Designing a minibinder for a Leptospira phage repressor

A histidine near the start of a target helix, ringed by binder side chains, is the landmark of this site on the bacteriophage CI repressor protein from Leptospira. The binder is a helical protein of 85 residues. Every structure and verdict on binding here is predicted from a modelled interface, not measured.

Target sequence: MSRENYGIADIFMNSRIKKIYEDSGLTQIDFATKLGISHGSLNDLLTGRSKKPSHKTILAMRTEFNINPLWLLTGEGPMFASAEDVDRSNRLNAEFGLLHRLRPLPKLRKIITILEKIPESKLDQVEGILKTFMEK

Starting binder: MSRISEEKREELLKLLEDYIDEKDDEKKDDLFYDSVSVLVDVKKDSEIDEAFRLFEIMLDAAENGDEEFATVLSEEFKKLSPANQ

Structure prediction before any mutation:
Amino acid sequence: MSRENYGIADIFMNSRIKKIYEDSGLTQIDFATKLGISHGSLNDLLTGRSKKPSHKTILAMRTEFNINPLWLLTGEGPMFASAEDVDRSNRLNAEFGLLHRLRPLPKLRKIITILEKIPESKLDQVEGILKTFMEK
Amino acid sequence: MSRISEEKREELLKLLEDYIDEKDDEKKDDLFYDSVSVLVDVKKDSEIDEAFRLFEIMLDAAENGDEEFATVLSEEFKKLSPANQ
Repeated sequence: MSRENYGIADIFMNSRIKKIYEDSGLTQIDFATKLGISHGSLNDLLTGRSKKPSHKTILAMRTEFNINPLWLLTGEGPMFASAEDVDRSNRLNAEFGLLHRLRPLPKLRKIITILEKIPESKLDQVEGILKTFMEK
Repeated sequence: MSRISEEKREELLKLLEDYIDEKDDEKKDDLFYDSVSVLVDVKKDSEIDEAFRLFEIMLDAAENGDEEFATVLSEEFKKLSPANQ
């Protein structure tokens, strides 16, 4: 058996999408709008005419409805992400956004390397010093 | 015991790099589902929540349209593998 199509893109995922839609209390048009897909695309997913939602649709389920992607994809685990999981994901997204902004700034990257070597007990003091430069 | 086998790690990294570089949404979807299939196999070997977390973050970064950022994320994923400890 090929695992490419076997454990993830089956009719059970379409049933889980239907459950999300029904629990939402939204019209199909409003639900599709929150997912960033057309009403026709949503209807294809709800009727089983489309067997695989796009990766963007799966991520939108997470962001708009707090759906655990593992549950959506496999049926395993809780339907909703825990507050702790969401909080951890948001912190990591913010960190990677910061890394993105730092890549074209070699002087700032060098400063970050220096900051990594500073003991935790001194970081409040370092923050205070850095803030004196921010107002100008 | 929470470690990804070397072979699974290299497979995930290859798929992720291909996913980030791919411009065709349908081909990206295929790569996405292939990647999740590998992660599900690794999860059955237990204790792989960190790989799923990183995969979700990498997808968010790629959706924001920054291939350089996705390259940085790929390097961070390599740091979590047992071979780079």

Each variant is made from the incumbent, the best design so far, and compared with it. Target residues are marked as such, and all others belong to the binder.

1. Asp29 in helix 2 hydrogen-bonds to that histidine, target His55, while Arg53 in helix 3 lies against the like-charged target Arg88. Is weaker binding predicted with Asp29→Leu and Arg53→Ile? No, comparable binding is expected, and the starting design stays. The new pose is uncertain, but relief of charge repulsion may offset the lost hydrogen bonding.

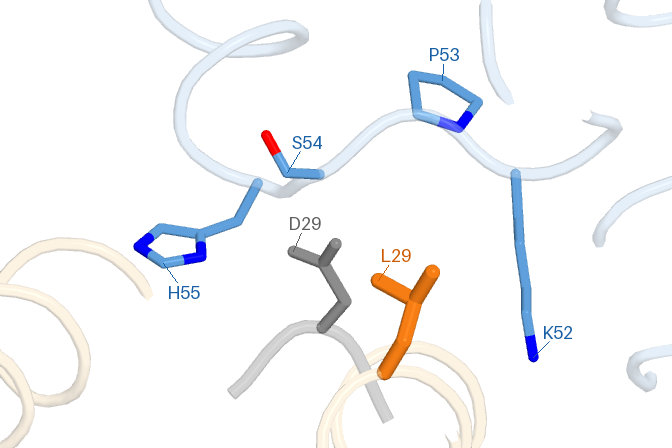
Asp29→Leu near target Ser54 and His55, with the old side chain gray, the new one orange and target residues blue. Each close-up shows one of several predicted models, with close polar atoms joined by dashes; the discussion ignores those that don't recur across predictions.

2. In helix 2, Phe32 touches target His55, Ile58 and Leu73, and Val36 touches target Ile8 and Leu73. Ile57 meets target Leu92 and Phe96, while Val72 grazes target Arg103. Do Phe32→Tyr, Val36→Leu, Ile57→Val and Val72→Ala weaken or strengthen the association? Neither, by prediction, so none is kept. No reliable pose emerges, though these fairly conservative mutations plausibly preserve the hydrophobic surface.

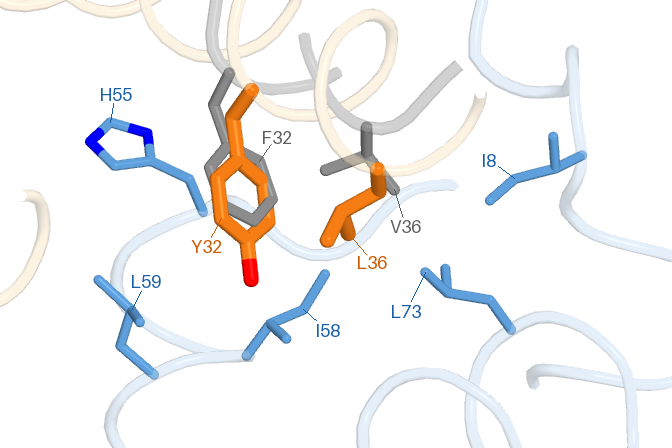
Phe32→Tyr and Val36→Leu with target Ile8, His55, Ile58 and Leu73.

3. In helix 1, Leu16 has no lasting target contact, and Tyr19 both packs against and hydrogen-bonds to target His55. How does a variant with Leu16→Met and Tyr19→Phe compare in affinity? It is predicted to outperform the incumbent and takes its place. Phe19 still rests on the histidine, Met16 stays off the target, and Lys43 gains contact with target Glu76. The ring appears sufficient without its hydroxyl, though either mutation could supply the gain.

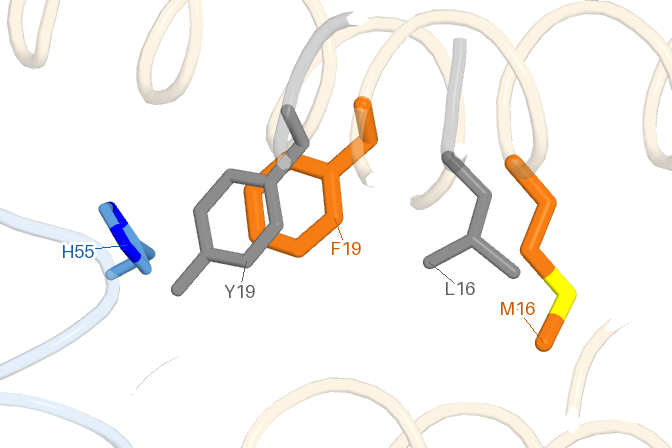
Tyr19→Phe and Leu16→Met with target His55.

4. Tyr33 touches target Lys52 and hydrogen-bonds to the backbone of target Pro53. Asp60 forms a salt bridge with target Arg62, Asp66 hydrogen-bonds to target His100, and Val72 meets target Phe96. Should Tyr33→Glu, Asp60→Asn, Asp66→Ser and Val72→Ile reduce binding? Yes, weaker binding is expected, and they are dropped. The new contacts cannot be placed reliably, but losing the ring or the salt bridge could be responsible.

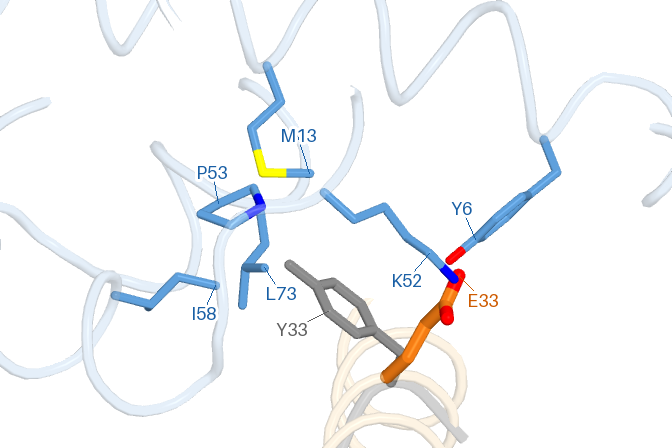
Tyr33→Glu, laid onto the earlier design's pose, with target Lys52, Pro53 and Ile58.

5. In helix 2, Asp41 pairs with target Arg3 and Lys43 with target Glu76. Asp66 and Val72 still meet target His100 and Phe96, respectively. Do Asp41→Glu, Lys43→Arg, Asp66→Ser and Val72→Ala loosen or tighten the complex? They do neither in the model, and the incumbent stands. Arg43 keeps the salt bridge, Ala72 touches target His100, and Glu41 and Ser66 lack steady partners. Arginine seems a workable substitute for lysine, presumably because the charge survives.

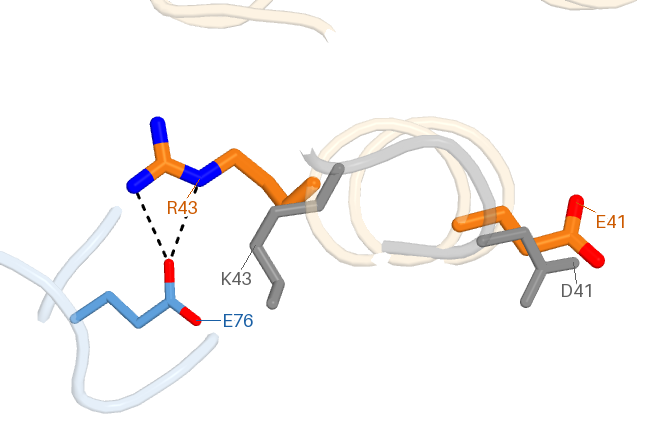
Lys43→Arg and Asp41→Glu with target Glu76, the old binder laid onto the new pose.

6. In helix 3, Phe52 lies against target Leu70, while Glu63 only brushes target Lys56 and Leu59. How does affinity fare with Phe52→Met and Glu63→Ala? The prediction closely matches that of the incumbent, which stays. Met52 takes over the contact with target Leu70, and Ala63 skims target Leu59. One hydrophobic side chain apparently stands in for another.

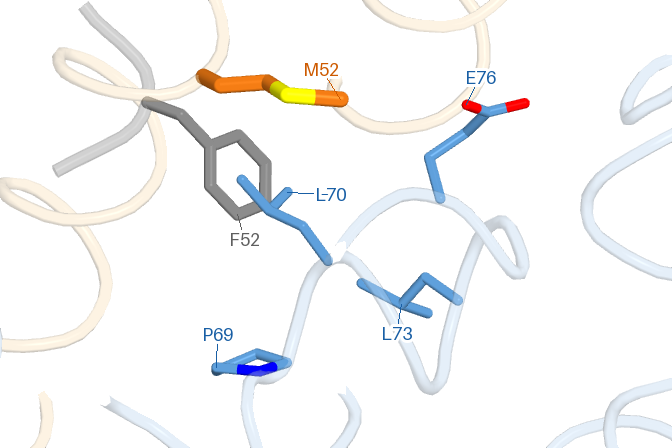
Phe52→Met with target Pro69, Leu70 and Leu73.

7. Phe52 again starts on target Leu70, and Glu56, a turn along, touches target Pro69 and forms a salt bridge with target Arg62. Ala61 and Ser74 have no stable target partners. Is poorer binding expected from Phe52→Met, Glu56→Asn, Ala61→Val and Ser74→Asn? No, far better binding is predicted, and this variant becomes the incumbent. In a shifted pose, Asn56 hydrogen-bonds to target Arg62, Met52 adds target Pro78, Ala51 and Phe55 reach target Leu70, and Lys43 reaches target Thr74. Some contacts go, including a salt bridge from Arg53 to target Asp85. The shorter, neutral Asn56 may let helix 3 settle onto the hydrophobic patch, but no mutation is isolated.

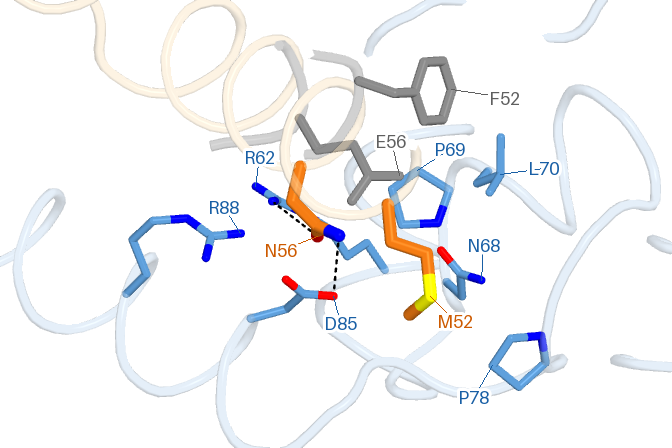
Glu56→Asn and Phe52→Met with target Arg62, Leu70 and Pro78, the old binder laid onto the new pose.

8. Phe32 contacts target His55 and Ile58, and Phe55 in helix 3 covers target Pro69, Leu70, Leu73 and Thr74. Do Phe32→His and Phe55→Tyr weaken or strengthen the association? They are predicted to weaken it greatly and are discarded. His32 loses target Ile58, and Tyr55 loses target Leu70 and Thr74. More polar rings probably suit these largely nonpolar surfaces poorly, though the blame cannot be divided.

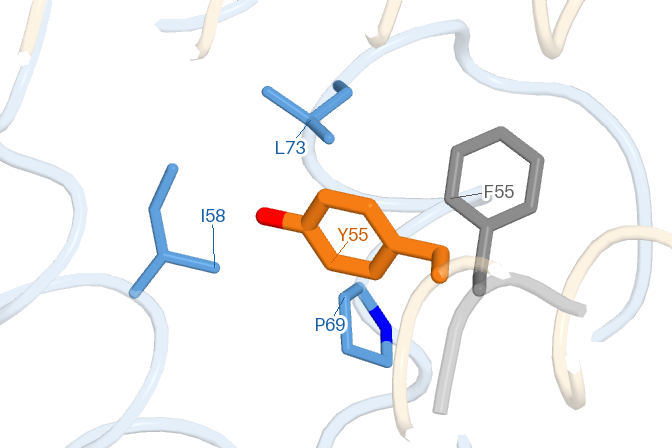
Phe55→Tyr with target Ile58, Pro69 and Leu73, the old binder laid onto the new pose.

9. In helix 2, Asp25 forms a salt bridge with target Lys56, and Ser37 grazes target Tyr6. How does a variant with Asp25→Asn and Ser37→Tyr compare? Its computed affinity falls far short, so the incumbent stays. Asn25 scarcely reaches the lysine, Tyr37 finds no steady partner, and the pose moves, breaking the salt bridge between Lys43 and target Glu76. Lost charge, added bulk or both could be the cause.

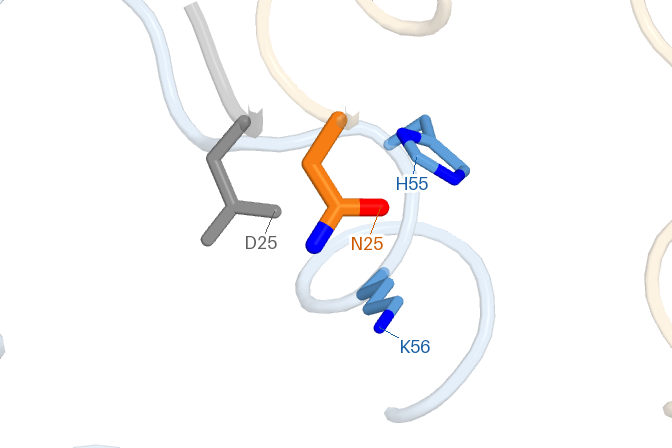
Asp25→Asn with target His55 and Lys56, the old binder laid onto the new pose.

10. Phe32 still rests on target His55 and Ile58, and Phe55 on the patch around target Leu70. Should Phe32→Asn with Phe55→Tyr bind less well? Yes, much weaker binding is expected, and neither is kept. The pose shifts, Asn32 loses target Ile58, and Tyr55 again gives up target Leu70 and Thr74. The shared tyrosine is suspect, but both variants carrying it also put a smaller, polar residue at position 32.

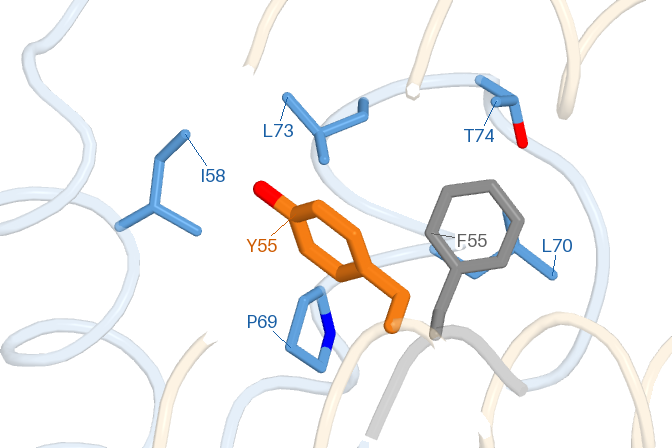
Phe55→Tyr with target Pro69, Leu70, Leu73 and Thr74.

11. Tyr33 holds target Lys52 and Pro53, while the binder's Leu59 in helix 3 nestles against target Leu59, Arg62 and Pro69. Do Tyr33→Val and Leu59→Val loosen or tighten the complex? They loosen it sharply in the prediction and are rejected. There is no trustworthy pose to inspect. Valine may be too short at either site, and it lacks tyrosine's hydrogen-bonding hydroxyl.

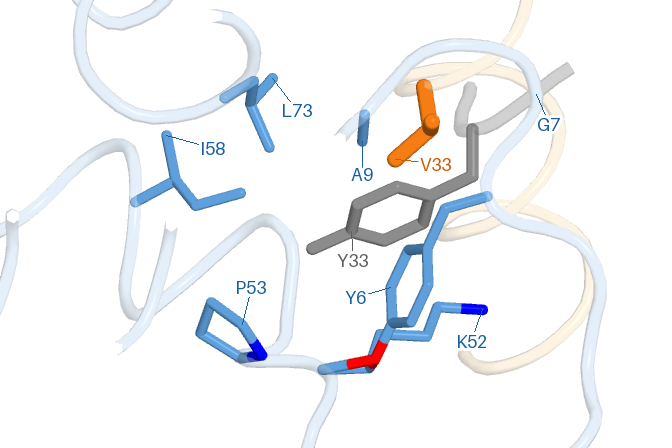
Tyr33→Val with target Lys52, Pro53, Ile58 and Leu73.

12. Tyr33 bonds to the backbone of target Pro53, and Phe69 in helix 4 lies on target Leu92 and Phe96. Where do Tyr33→Met and Phe69→Asp leave the affinity? Below the incumbent's, by prediction, so both are dropped. The binder shifts, with Met33 on target Ile8 and Leu73, and Asp69 hydrogen-bonding to target His100 and pairing with target Arg103. These new contacts apparently fail to repay the loss of the aromatic residues.

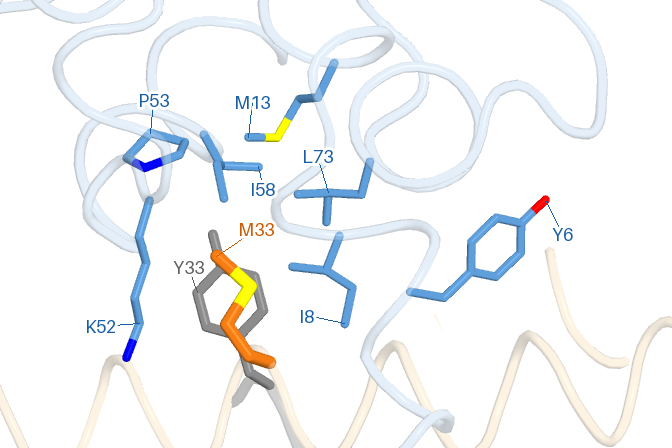
Tyr33→Met with target Ile8, Lys52, Pro53 and Leu73.

13. Phe19 touches target His55, and Ala51 in helix 3 touches target Leu70. Is weaker binding expected with Phe19→Leu and Ala51→Arg? Yes, a loss is predicted, and the incumbent remains. In an altered pose, Leu19 leaves the histidine and Arg51 trades its packing for a salt bridge with target Glu76. Close packing seems worth more here than an extra charge pair.

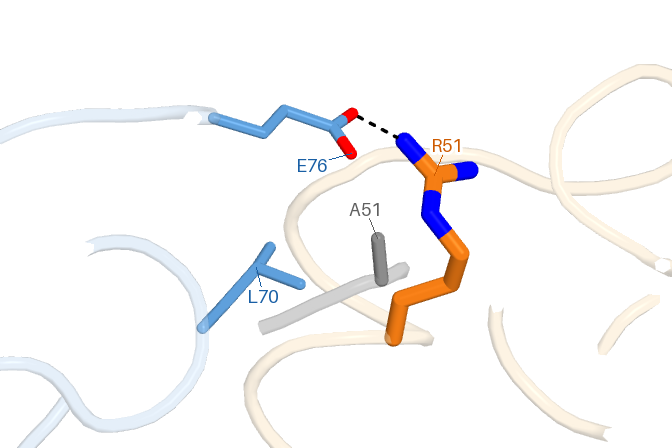
Ala51→Arg with target Leu70 and Glu76, the old binder laid onto the new pose.

14. Lys43 pairs with target Glu76, Asn56 and Glu63 both engage target Arg62, and Phe69 covers target Leu92 and Phe96. Do Lys43→Glu, Asn56→Ser, Glu63→Asp and Phe69→Tyr weaken or strengthen the association? The modelled association is far weaker, and none is retained. Glu43 faces the like-charged target Glu76, Ser56 bonds to target Arg88 instead, Asp63 loses the salt bridge, and Tyr69 exchanges target Leu92 for target His100. Repulsion and the release of target Arg62 are likely contributors.

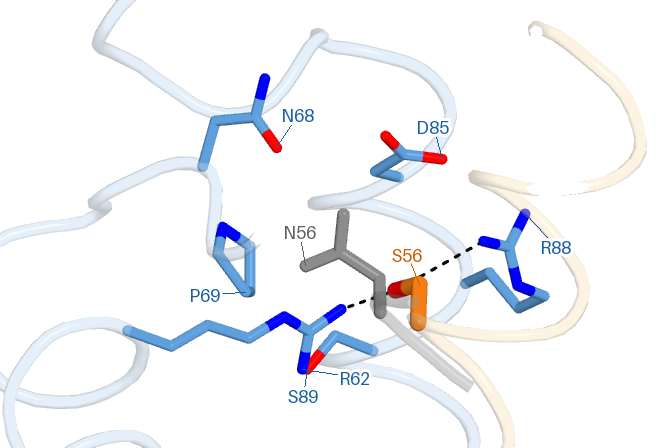
Asn56→Ser with target Arg62, Pro69, Asp85 and Arg88.

15. Glu17 in helix 1 has no persistent target contact, while Glu63 touches target Leu59 and pairs with target Arg62. How does a variant with Glu17→Arg and Glu63→Ala compare? Its predicted affinity is higher, making it the new incumbent. Ala63 keeps the leucine contact without the salt bridge, and Arg17 finds no partner, so the contacts do not explain the gain. Ala63 brings no evident benefit in variant 6, which suggests that the changed setting or Arg17 matters.

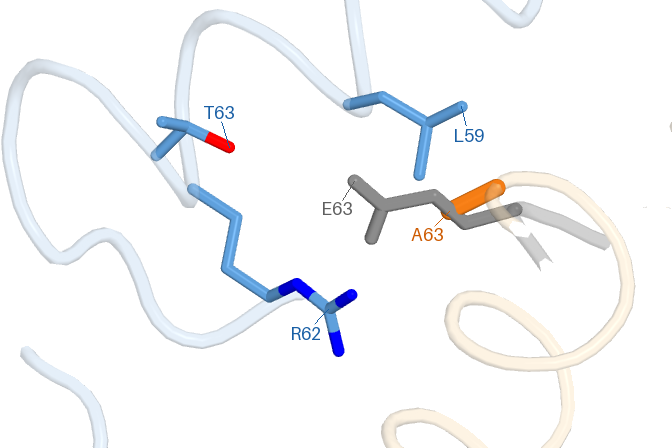
Glu63→Ala with target Leu59, Arg62 and Thr63.

16. Along helix 2, Lys28 meets target His55, Val36 meets target Leu73, and Lys43 pairs with target Glu76. The binder's Leu59 sits against target Leu59, Arg62 and Pro69. Should Lys28→Arg, Val36→Leu, Lys43→Pro and Leu59→Glu reduce binding? Yes, a large reduction is expected, and all are discarded. As the pose moves, Arg28 only skims the histidine, Leu36 meets target Ile8 and Leu70, Pro43 disengages, and Glu59 bonds to target His55 and Lys56. Proline may distort the helix, and glutamate probably replaces leucine's packing poorly.

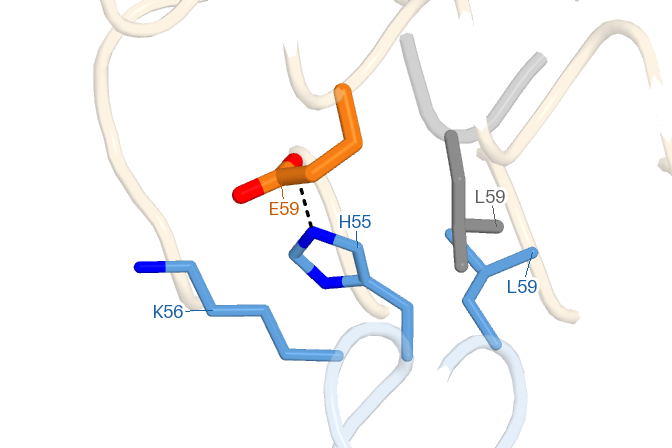
Leu59→Glu with target His55, Lys56 and Leu59, the old binder laid onto the new pose.

17. In the binder's loops, Glu47 has no regular target partner, and Asp66 now pairs with target Arg103. Do Glu47→Pro and Asp66→Thr loosen or tighten the complex? Neither effect is predicted, so the incumbent stays. Pro47 remains off the target, and Thr66 just brushes target His100. As in variant 5, the contacts of Asp66 look dispensable.

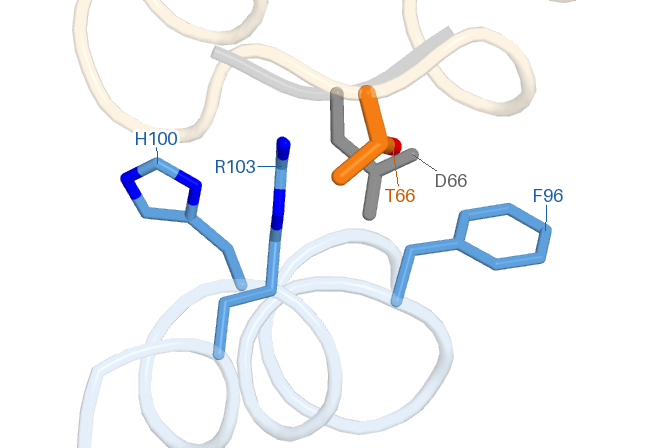
Asp66→Thr with target Phe96, His100 and Arg103.

18. Lys43 pairs with target Glu76, and Met52 fits against target Asn68, Leu70 and Pro78. Asn56 hydrogen-bonds to target Arg62 and Asp85, and Ala63 touches target Leu59. How does affinity fare with Lys43→Pro, Met52→His, Asn56→Glu and Ala63→Glu? It is computed to fall far below the incumbent's, and the variant is dropped. Pro43 loses contact, His52 keeps only target Leu70, and Glu63 makes glancing contacts. Glu56 pairs with target Arg62 but lies near the negative target Asp85. Lost packing and repulsion probably combine.

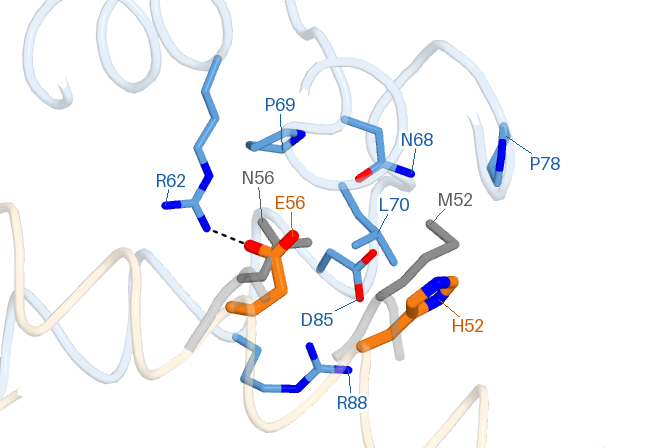
Asn56→Glu and Met52→His with target Arg62, Leu70, Pro78 and Asp85.

19. Lys43 runs along target Leu70 and Thr74 to its salt bridge with target Glu76, and Val72 in helix 4 touches target Leu92 and Phe96. Is poorer binding expected from Lys43→His and Val72→Ala? Yes, weaker binding is predicted, and neither is kept. His43 swaps the salt bridge for a hydrogen bond, and Ala72 loses target Leu92. Ala72 is tolerated in variants 2 and 5, which points toward the lost lysine, although those variants derive from earlier incumbents.

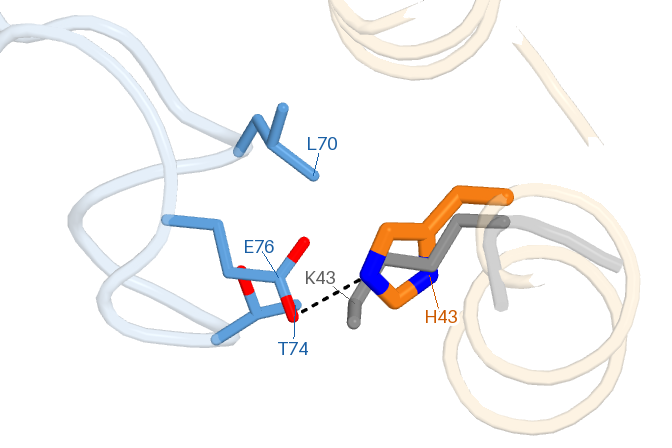
Lys43→His with target Leu70, Thr74 and Glu76.

The best design overall is variant 15, which is predicted to bind far better than the start and has a confidently modelled interface. It carries Leu16→Met, Glu17→Arg, Tyr19→Phe, Phe52→Met, Glu56→Asn, Ala61→Val, Glu63→Ala and Ser74→Asn.

Final binder: MSRISEEKREELLKLMRDFIDEKDDEKKDDLFYDSVSVLVDVKKDSEIDEAMRLFNIMLDVAANGDEEFATVLNEEFKKLSPANQ

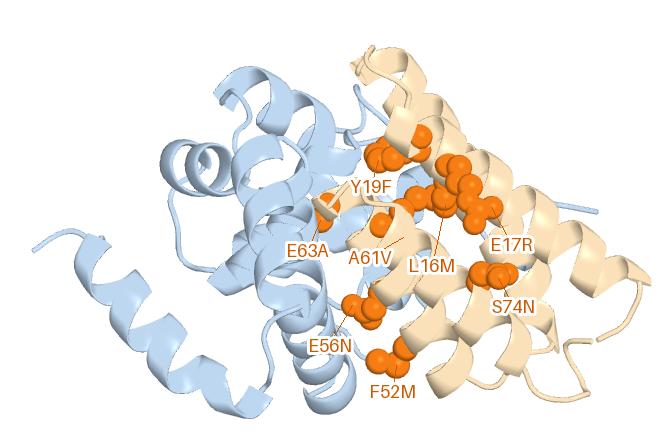
The final complex, with the target pale blue, the binder pale orange and side chains that differ from the start as orange spheres.

Because the mutations come in groups, preferences at single positions remain inferences. The predictions favor a nonpolar face on helix 3, with small Ala51, flexible Met52, aromatic Phe55 and aliphatic Leu59 covering the patch around target Pro69 and Leu70. Beside it, they favor neutral Asn56 between target Arg62 and Asp85, with Asp60 supplying the arginine's countercharge. Alanine suffices at position 63.

They also favor aromatic rings at binder positions 19 and 32 around target His55, tyrosine at 33 by target Pro53, and phenylalanine at 69 on target Leu92 and Phe96. A long, positive side chain at 43 suits target Glu76, and an acid at 25 probably suits target Lys56, while loop positions 47 and 66 look permissive. The predictions disfavor polar replacements on the nonpolar face, smaller substitutes for these rings, an acid or proline at 43, and salt bridges gained at the expense of packing.